# Mutating a nanobody against a Ruminococcus helix-turn-helix regulator

Target, a helix-turn-helix transcriptional regulator from Ruminococcus (possibly a single domain of it): MKQTGLESISKAAGVSSQHLCRLFRQTLNCRPMEYITKRNIQAAKMLLAETQKTIDQIAGETGFCDSSYFCKIFQRFESITPSQFRSIEQAL

Starting binder, a 113-residue nanobody (VHH): DVQLQASGGGSVQAGGSLRLSCVASQNVSRFDVLGWYRQVPGSQRERVALILDGKPKAAGSVEGRFTISRDNAKNSIYLQMNNLKPEDSAVYYCRAQRGRKYWGQGTQVTVSS

The predicted pose of the binder on its target:
């Protein structure tokens, strides 16, 4: 889980990171990094359910620096591992 | 084959509680995975909670508020929902899995502020 997404959003929107934090809290009732992490986890869930990409590939494609960290954060959000999630969601 | 009948939905004010029930046509102990999902129109079904290898697991979005449980004698699984919020409004589905997956019919939960 890295902060690069916040900096990219700030740059693209032409506003400071502090201003973005204020807007996120006022509008979405969450912190910007938490929002970015949720988005990345949702993207990972789609890839886990719909593809056969490896855990390493999915971690990289969804903005995580390595698969170990991805699995830790995924488990925090979903309470199960990425492999368990895939097995359950791809069951016939 | 395997039939699941969900019930217990209804309307409740924010902060309230509801308990959903799902009765299976077979002993629930025979399934590797038991769970509850929810769906808002236009969205995919979202996993809410599972019993996996006998251990309850709640998704982070409902952690601390929702508890899944089972009663093998009644062939039932339950979802206790506390401190309900308007964003919890959805059709709730129970699911059982042993090799294949089986879905119950939905029960509507509506939370008003």
């Amino acid at each position: 889980m890295k902060q690069t997404g916040l900096e990219s959003i700030s740059k693209a929107a032409g506003v400071s990171s502090q201003h973005l934090c204020r807007l996120f809290r006022q509008t979405l009732n969450c912190r910007p990094m938490e929002y970015i992490t949720k988005r990345n986890i949702q993207a990972a869930k789609m890839l886990l359910a719909e593809t056969q990409k490896t855990i390493d590939q999915i971690a990289g494609e969804t903005g995580f620096c390595d698969s170990s960290y991805f699995c830790k954060i995924f488990q925090r959000f979903e309470s199960i591992t990425p492999s368990q999630f895939r097995s359950i969601e791809q069951a016939l | 084959d395997v039939q699941l009948q969900a019930s217990g939905g209804g309307s409740v004010q924010a902060g309230g509680s509801l308990r959903l029930s799902c009765v299976a046509s077979q002993n629930v102990s025979r399934f590797d995975v038991l769970g509850w999902y929810r769906q808002v129109p236009g969205s995919q079904r979202e996993r809410v909670a599972l019993i996996l290898d006998g251990k309850p697991k709640a998704a982070g979005s409902v952690e601390g508020r929702f508890t899944i449980s089972r009663d093998n004698a009644k062939n039932s699984i339950y979802l206790q929902m506390n401190n309900l919020k308007p964003e919890d409004s959805a059709v709730y589905y129970c699911r059982a899995q042993r090799g294949r997956k089986y879905w119950g019919q939905g029960t509507q939960v509506t939370v008003s502020s």

Residues are numbered sequentially along each chain, not by an antibody scheme. All structures and binding outcomes here were computed, and none was measured experimentally.

The site centred on the target's Ser79–Ile80 loop and the helices on either side. The binder's CDR2 met this loop through Lys57 and Ala58, while its Leu52 lay against target Gln84. From the binder's framework, Arg47 formed a salt bridge with target Glu78, Tyr37 hydrogen-bonded to Glu89, and Gly60 bonded to the backbone of Phe77. Val33 of CDR1 and Arg95, Gln97 and Lys101 of CDR3 covered the target's C-terminal stretch, from Ile88 to Leu92.

Each mutant was made from, and compared with, the best design so far, called the parent.

## 1. K57Q

With K57Q, the binder was predicted to rank below the parent. Lys57 had rested against Ser79 and Ile80 of the target loop. Glutamine is shorter and uncharged, and may have been a poor substitute for that long aliphatic stem, but the mutant could not be placed reliably enough to tell. Lys57 stayed.

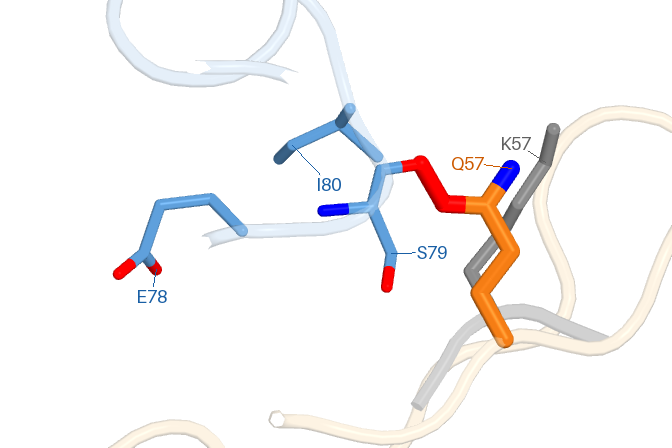
K57Q beside target Glu78, Ser79 and Ile80, with the old side chain in gray, the new one in orange and target residues in blue. These views use one predicted model apiece and draw its polar contacts as dashes; the text goes by what most predictions agree on, which may be fewer bonds.

## 2. R95I and G99E

For the R95I/G99E mutant, the predicted affinity held about steady. In CDR3, Arg95 had leaned on target Ile88 and hydrogen-bonded to its backbone, while Gly99 only grazed Ala91 and Leu92. Neither replacement kept a stable contact.

However, the binder's Lys101 moved its hydrogen bond from the backbone of target Ala91 to that of Ile88 and let go of Leu92. One cationic side chain thus appeared to stand in for another. Neither mutation was kept.

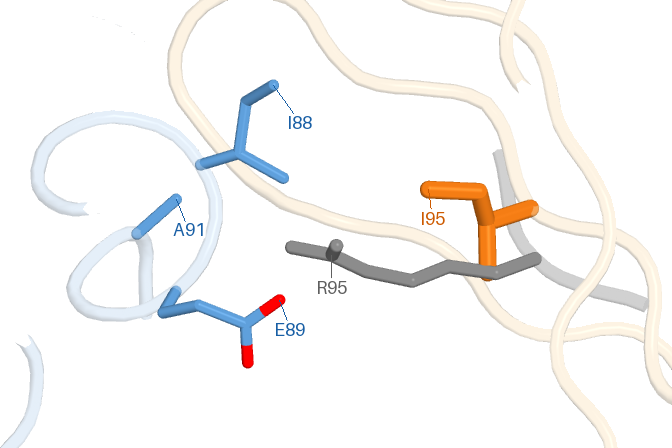
R95I near target Ile88, Glu89 and Ala91.

## 3. R95A and K101V

In terms of predicted binding, R95A with K101V was a large step backward, and no dependable complex emerged. Arg95 and Lys101 had donated hydrogen bonds to the backbone of target Ile88 and Ala91, which alanine and valine side chains cannot do. Carbonyls near the end of a helix often lack partners, so removing both donors plausibly left this region unsatisfied. The parent was retained.

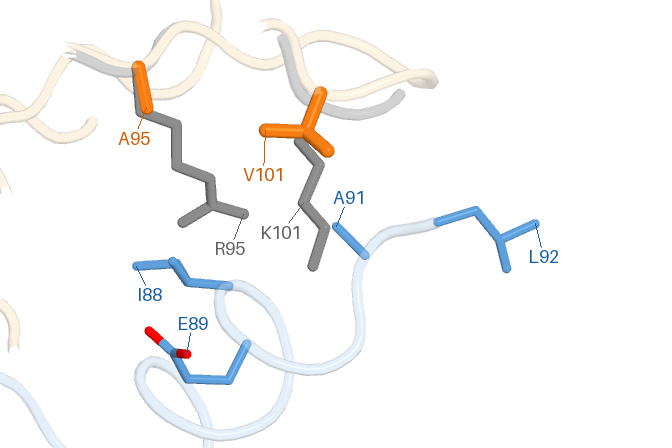
R95A and K101V laid onto the parent's pose, near target Ile88, Glu89, Ala91 and Leu92.

## 4. K57A and A58S

Benchmarked against the parent, the K57A/A58S mutant ranked about equally for predicted binding. Ala57 still touched target Ser79 but lacked the lysine's reach to Ile80. Ser58 preserved the hydrogen bond to Ser79, which runs through the binder's backbone.

Elsewhere, binder Leu50 met target Ile80, and binder Glu63 formed a salt bridge with target Lys38, perhaps offsetting the loss. The pair was not adopted.

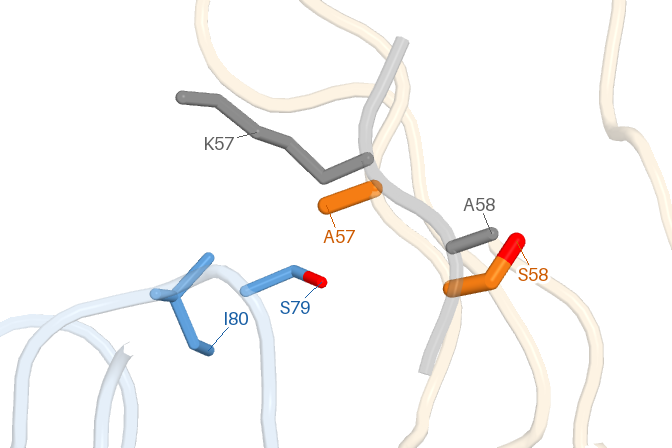
K57A and A58S beside target Ser79 and Ile80.

## 5. K57G and A58S

Swapping in K57G and A58S left the nanobody a stronger predicted binder. Gly57 gave up the lysine's packing and only brushed target Ser79, while Ser58 kept the backbone hydrogen bond. Binder Leu52 gained contact with target Ile88, and binder Gln97 drew back from Ala91.

This mutant differed from the previous one only at position 57, so glycine accounted for its advantage over that mutant. Its small size or backbone freedom may have let CDR2 settle better against the target loop. This became the parent.

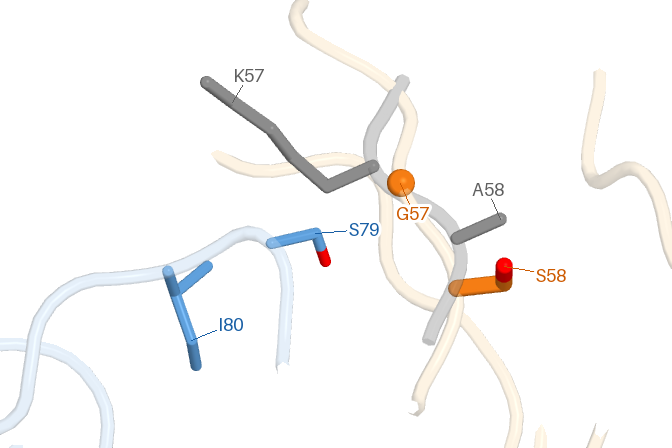
K57G and A58S beside target Ser79 and Ile80.

## 6. V33T and L52K

With V33T and L52K, the binder was predicted to rank far below the parent, and its position on the target became uncertain. Val33 had lightly touched target Ile88, and Leu52 had lain against Gln84 and Ile88. A hydroxyl and a charge were probably ill suited to this largely nonpolar contact, though their effects could not be separated. Both were discarded.

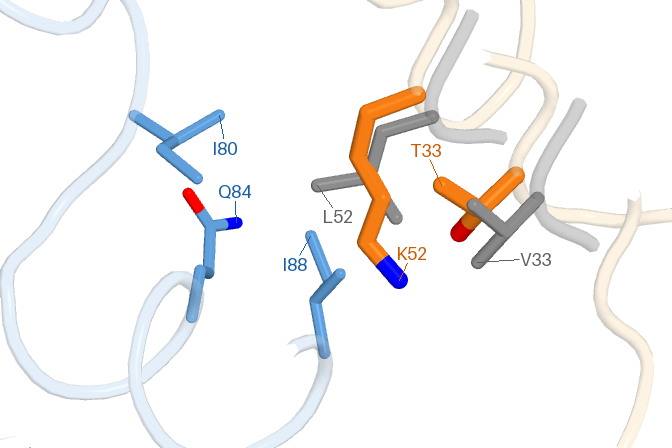
V33T and L52K near target Ile80, Gln84 and Ile88.

## 7. S58N and R95Y

For the S58N/R95Y mutant, the predicted affinity declined sharply. Ser58 had been hydrogen-bonded to target Ser79, and Arg95 to the backbone of Ile88. Asparagine might have disturbed the close approach to the loop, or the rigid tyrosine ring might have crowded CDR3. Without a trustworthy model of the complex, the cause remained open, and the parent stood.

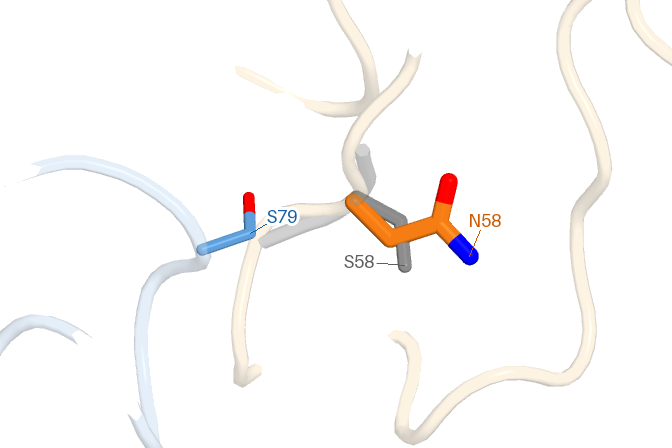
S58N laid onto the parent's pose, beside target Ser79.

## 8. S58T and R95V

In terms of predicted binding, S58T with R95V was an improvement over the parent. Thr58 maintained the backbone hydrogen bond to target Ser79. Val95 made no lasting target contact, and binder Lys101 took up the arginine's bond to the Ile88 backbone, as in mutant 2.

Both new residues are β-branched and may have steadied their strands, but the contacts did not explain the gain or assign it to either. Both were carried forward.

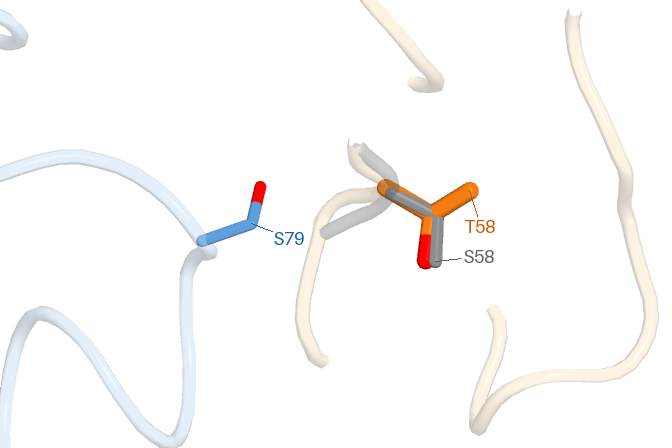
S58T beside target Ser79.

## 9. T58V

Benchmarked against the parent, the T58V mutant ranked far lower for predicted binding. The backbone hydrogen bond to target Ser79 survived, but binder Glu63 lost a salt bridge to target Lys38, and binder Lys101 lost contact with Leu92.

Valine has nearly the shape of threonine, with a methyl in place of the hydroxyl. Since alanine had been workable here, the hydroxyl was probably not essential in itself. Rather, a branched side chain may have fitted only when one branch was polar. Thr58 stayed.

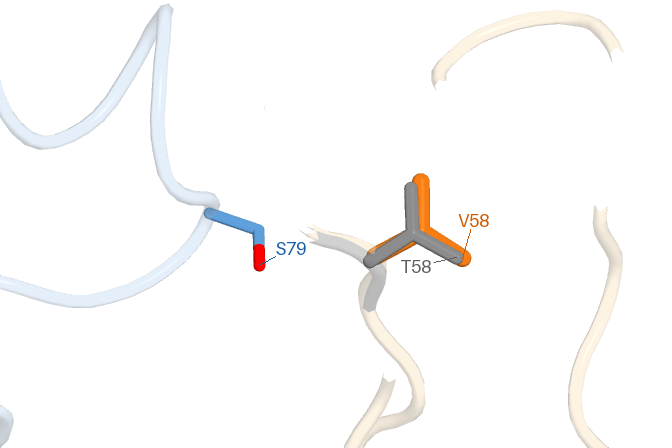
T58V beside target Ser79.

## 10. L50Q

Swapping in L50Q made the nanobody a stronger predicted binder. In this parent, Leu50 of CDR2 had lain against target Ile88. Gln50 instead hydrogen-bonded to target Ser79 and rested on Ile80. Glutamine seemed to suit a loop that offered a polar group next to a hydrophobic one.

The gain came even though binder Arg47 now sat near the like-charged target Lys45 and binder Lys101 lost contact with Leu92. This mutant became the parent.

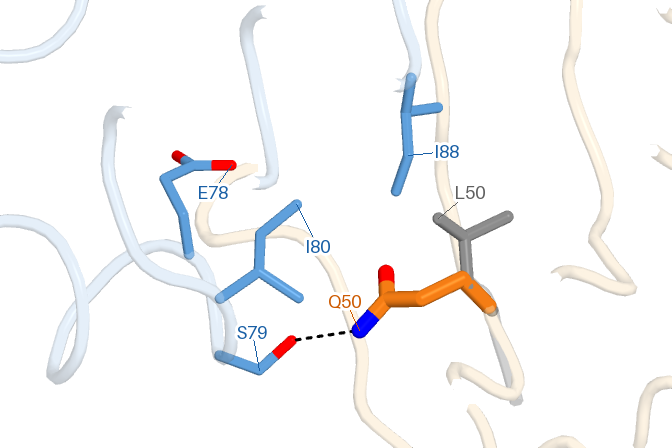
L50Q among target Glu78, Ser79, Ile80 and Ile88.

## 11. T58S and A59Y

With T58S and A59Y, the binder was predicted to rank far below the parent, and no convincing binding geometry was found. Thr58 had been bonded to target Ser79, and Ala59 had just skimmed Phe77 and Glu78. Serine had been tolerated at position 58 earlier, so suspicion fell on the bulky tyrosine, which lay between backbone anchors at binder positions 58 and 60. Neither mutation was kept.

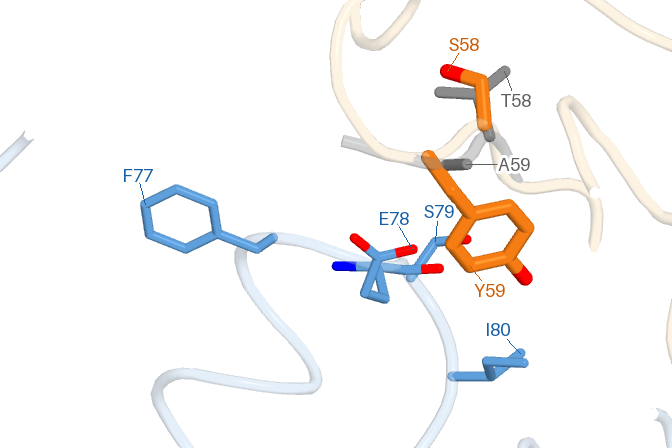
T58S and A59Y laid onto the parent's pose, along target Phe77, Glu78, Ser79 and Ile80.

## 12. G57A

For the G57A mutant, the predicted affinity fell steeply. Like glycine, Ala57 only brushed target Ser79. However, binder Gln50 lost its packing against Ile80, and binder Gly60 lost a backbone hydrogen bond to Glu78. The added methyl may have shifted CDR2 or restricted its backbone, in keeping with mutants 4 and 5. Gly57 was retained.

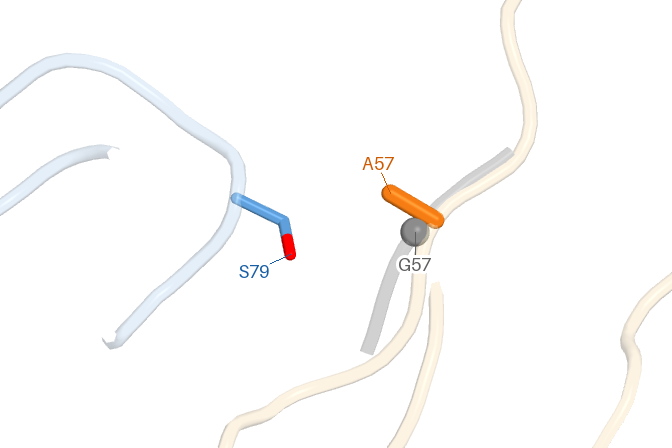
G57A beside target Ser79.

## 13. Q97L and G99N

In terms of predicted binding, Q97L with G99N was neither a clear gain nor a clear loss. Gln97 had made glancing contact with target Ser87, Ile88 and Ala91, whereas Leu97 nestled against the latter two. Asn99 lost the glycine's faint touch on Ala91. The added hydrophobic contact brought no evident net benefit, so the parent was unchanged.

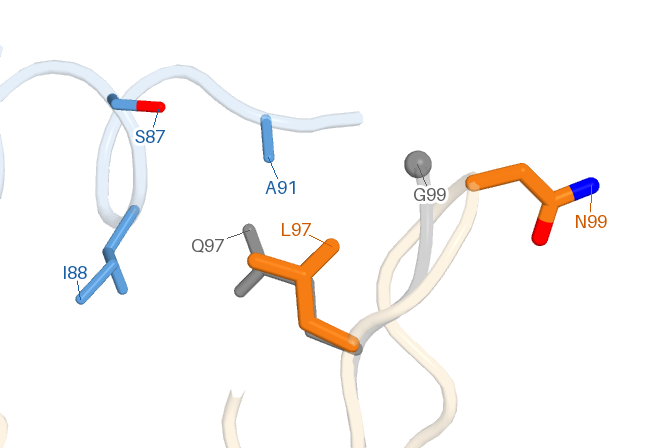
Q97L and G99N near target Ser87, Ile88 and Ala91.

## 14. A59V and K101R

Benchmarked against the parent, the A59V/K101R mutant ranked lower for predicted binding. Arg101 kept the lysine's hydrogen bonds to the backbone of target Ile88 and Glu89 and added a salt bridge with Glu89. Val59 pressed on target Glu78, which alanine had only skimmed.

Meanwhile, the backbone hydrogen bonds from binder Thr58 to target Ser79 and from binder Gly60 to Glu78 disappeared. Valine may have pried the chains apart, although neither mutation was tested alone. Both were dropped.

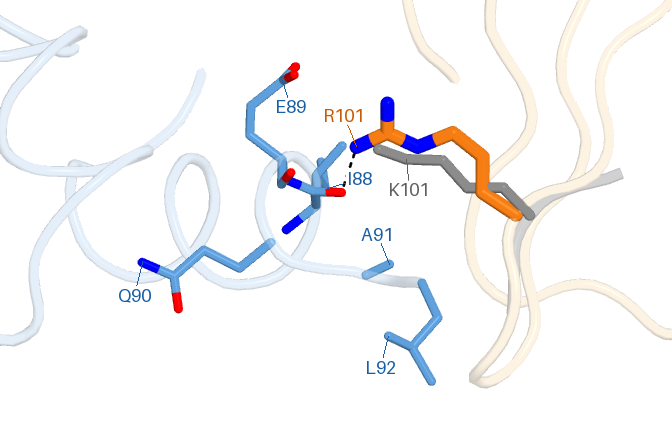
K101R near the target stretch from Ile88 to Leu92.

## 15. L52I and G57K

Swapping in L52I and G57K left a much weaker predicted binder. Ile52 contacted target Ile88 in place of Gln84, and the restored Lys57 again lay against Ser79 and Ile80. Binder Gln50 lost its hold on both loop residues, suggesting that lysine competed for the same surface, though Ile52 may have contributed. A new hydrogen bond from binder Gln44 to target Glu50 did not compensate, and the parent stood.

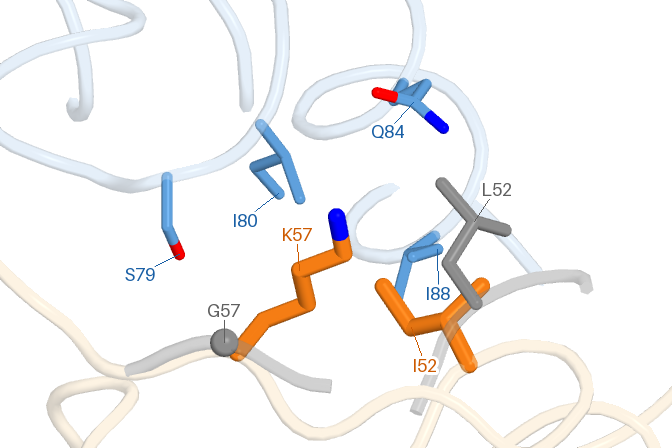
L52I and G57K near target Ser79, Ile80, Gln84 and Ile88.

## 16. A59R

With A59R, the binder was predicted to rank far below the parent. Arg59 formed a salt bridge with target Glu78, where alanine had made only slight contact. It also brought its positive charge close to target Lys45, and binder Gly60 lost its backbone hydrogen bond to Glu78. Repulsion may have played a part, but bulk was the feature shared with tyrosine and valine at this position. Ala59 stayed.

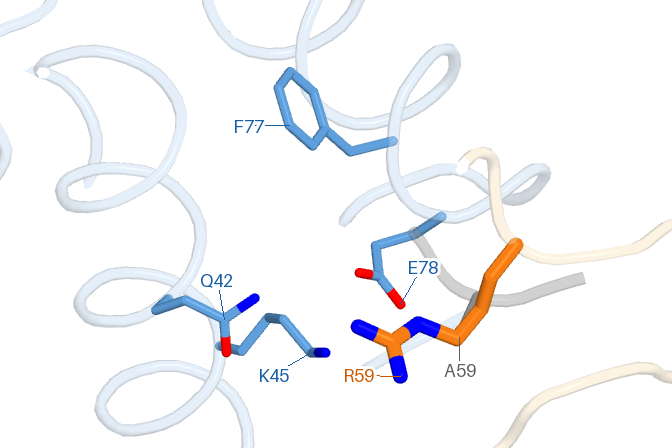
A59R among target Gln42, Lys45, Phe77 and Glu78.

## The final design

The best design was mutant 10, which carried L50Q, K57G, A58T and R95V relative to the start. It ranked far above the starting nanobody for predicted binding, and its interface was modelled with confidence.

Final sequence: DVQLQASGGGSVQAGGSLRLSCVASQNVSRFDVLGWYRQVPGSQRERVAQILDGKPGTAGSVEGRFTISRDNAKNSIYLQMNNLKPEDSAVYYCVAQRGRKYWGQGTQVTVSS

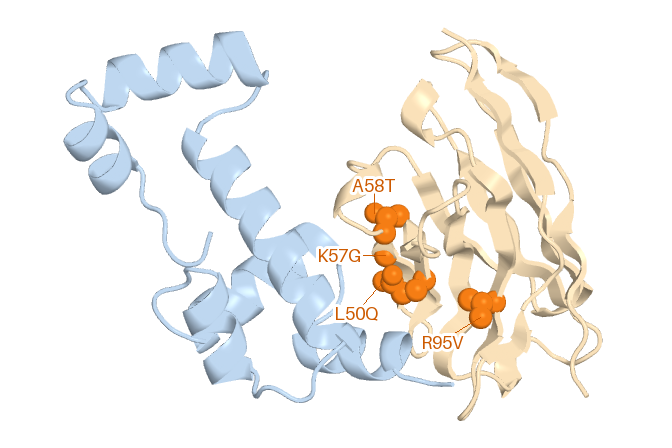
The final complex, with the target in pale blue, the binder in pale orange and side chains that differ from the start as orange spheres.

## What this target wants from a binder

The predictions favored a close backbone fit along target Phe77 to Ser79, anchored by binder positions 58 and 60. That fit was best served by glycine at 57, threonine at 58 and a small alanine at 59, with Gln50 supplying both a hydrogen bond to target Ser79 and packing against Ile80. Framework Arg47 and Tyr37, which were never varied, engaged target Glu78 and Glu89.

Toward the target's C-terminus, the predictions favored nonpolar Val33 and Leu52 against Ile88 and Gln84, and a cationic donor such as Lys101 for the backbone of Ile88 and Glu89. With that lysine present, position 95 could be valine or isoleucine.

They disfavored larger residues at binder positions 57 and 59, valine at 58, polar replacements at 33 and 52 together, and removal of both CDR3 donors at once. New salt bridges did not pay when they came with the loss of backbone hydrogen bonds to target Glu78 or Ser79.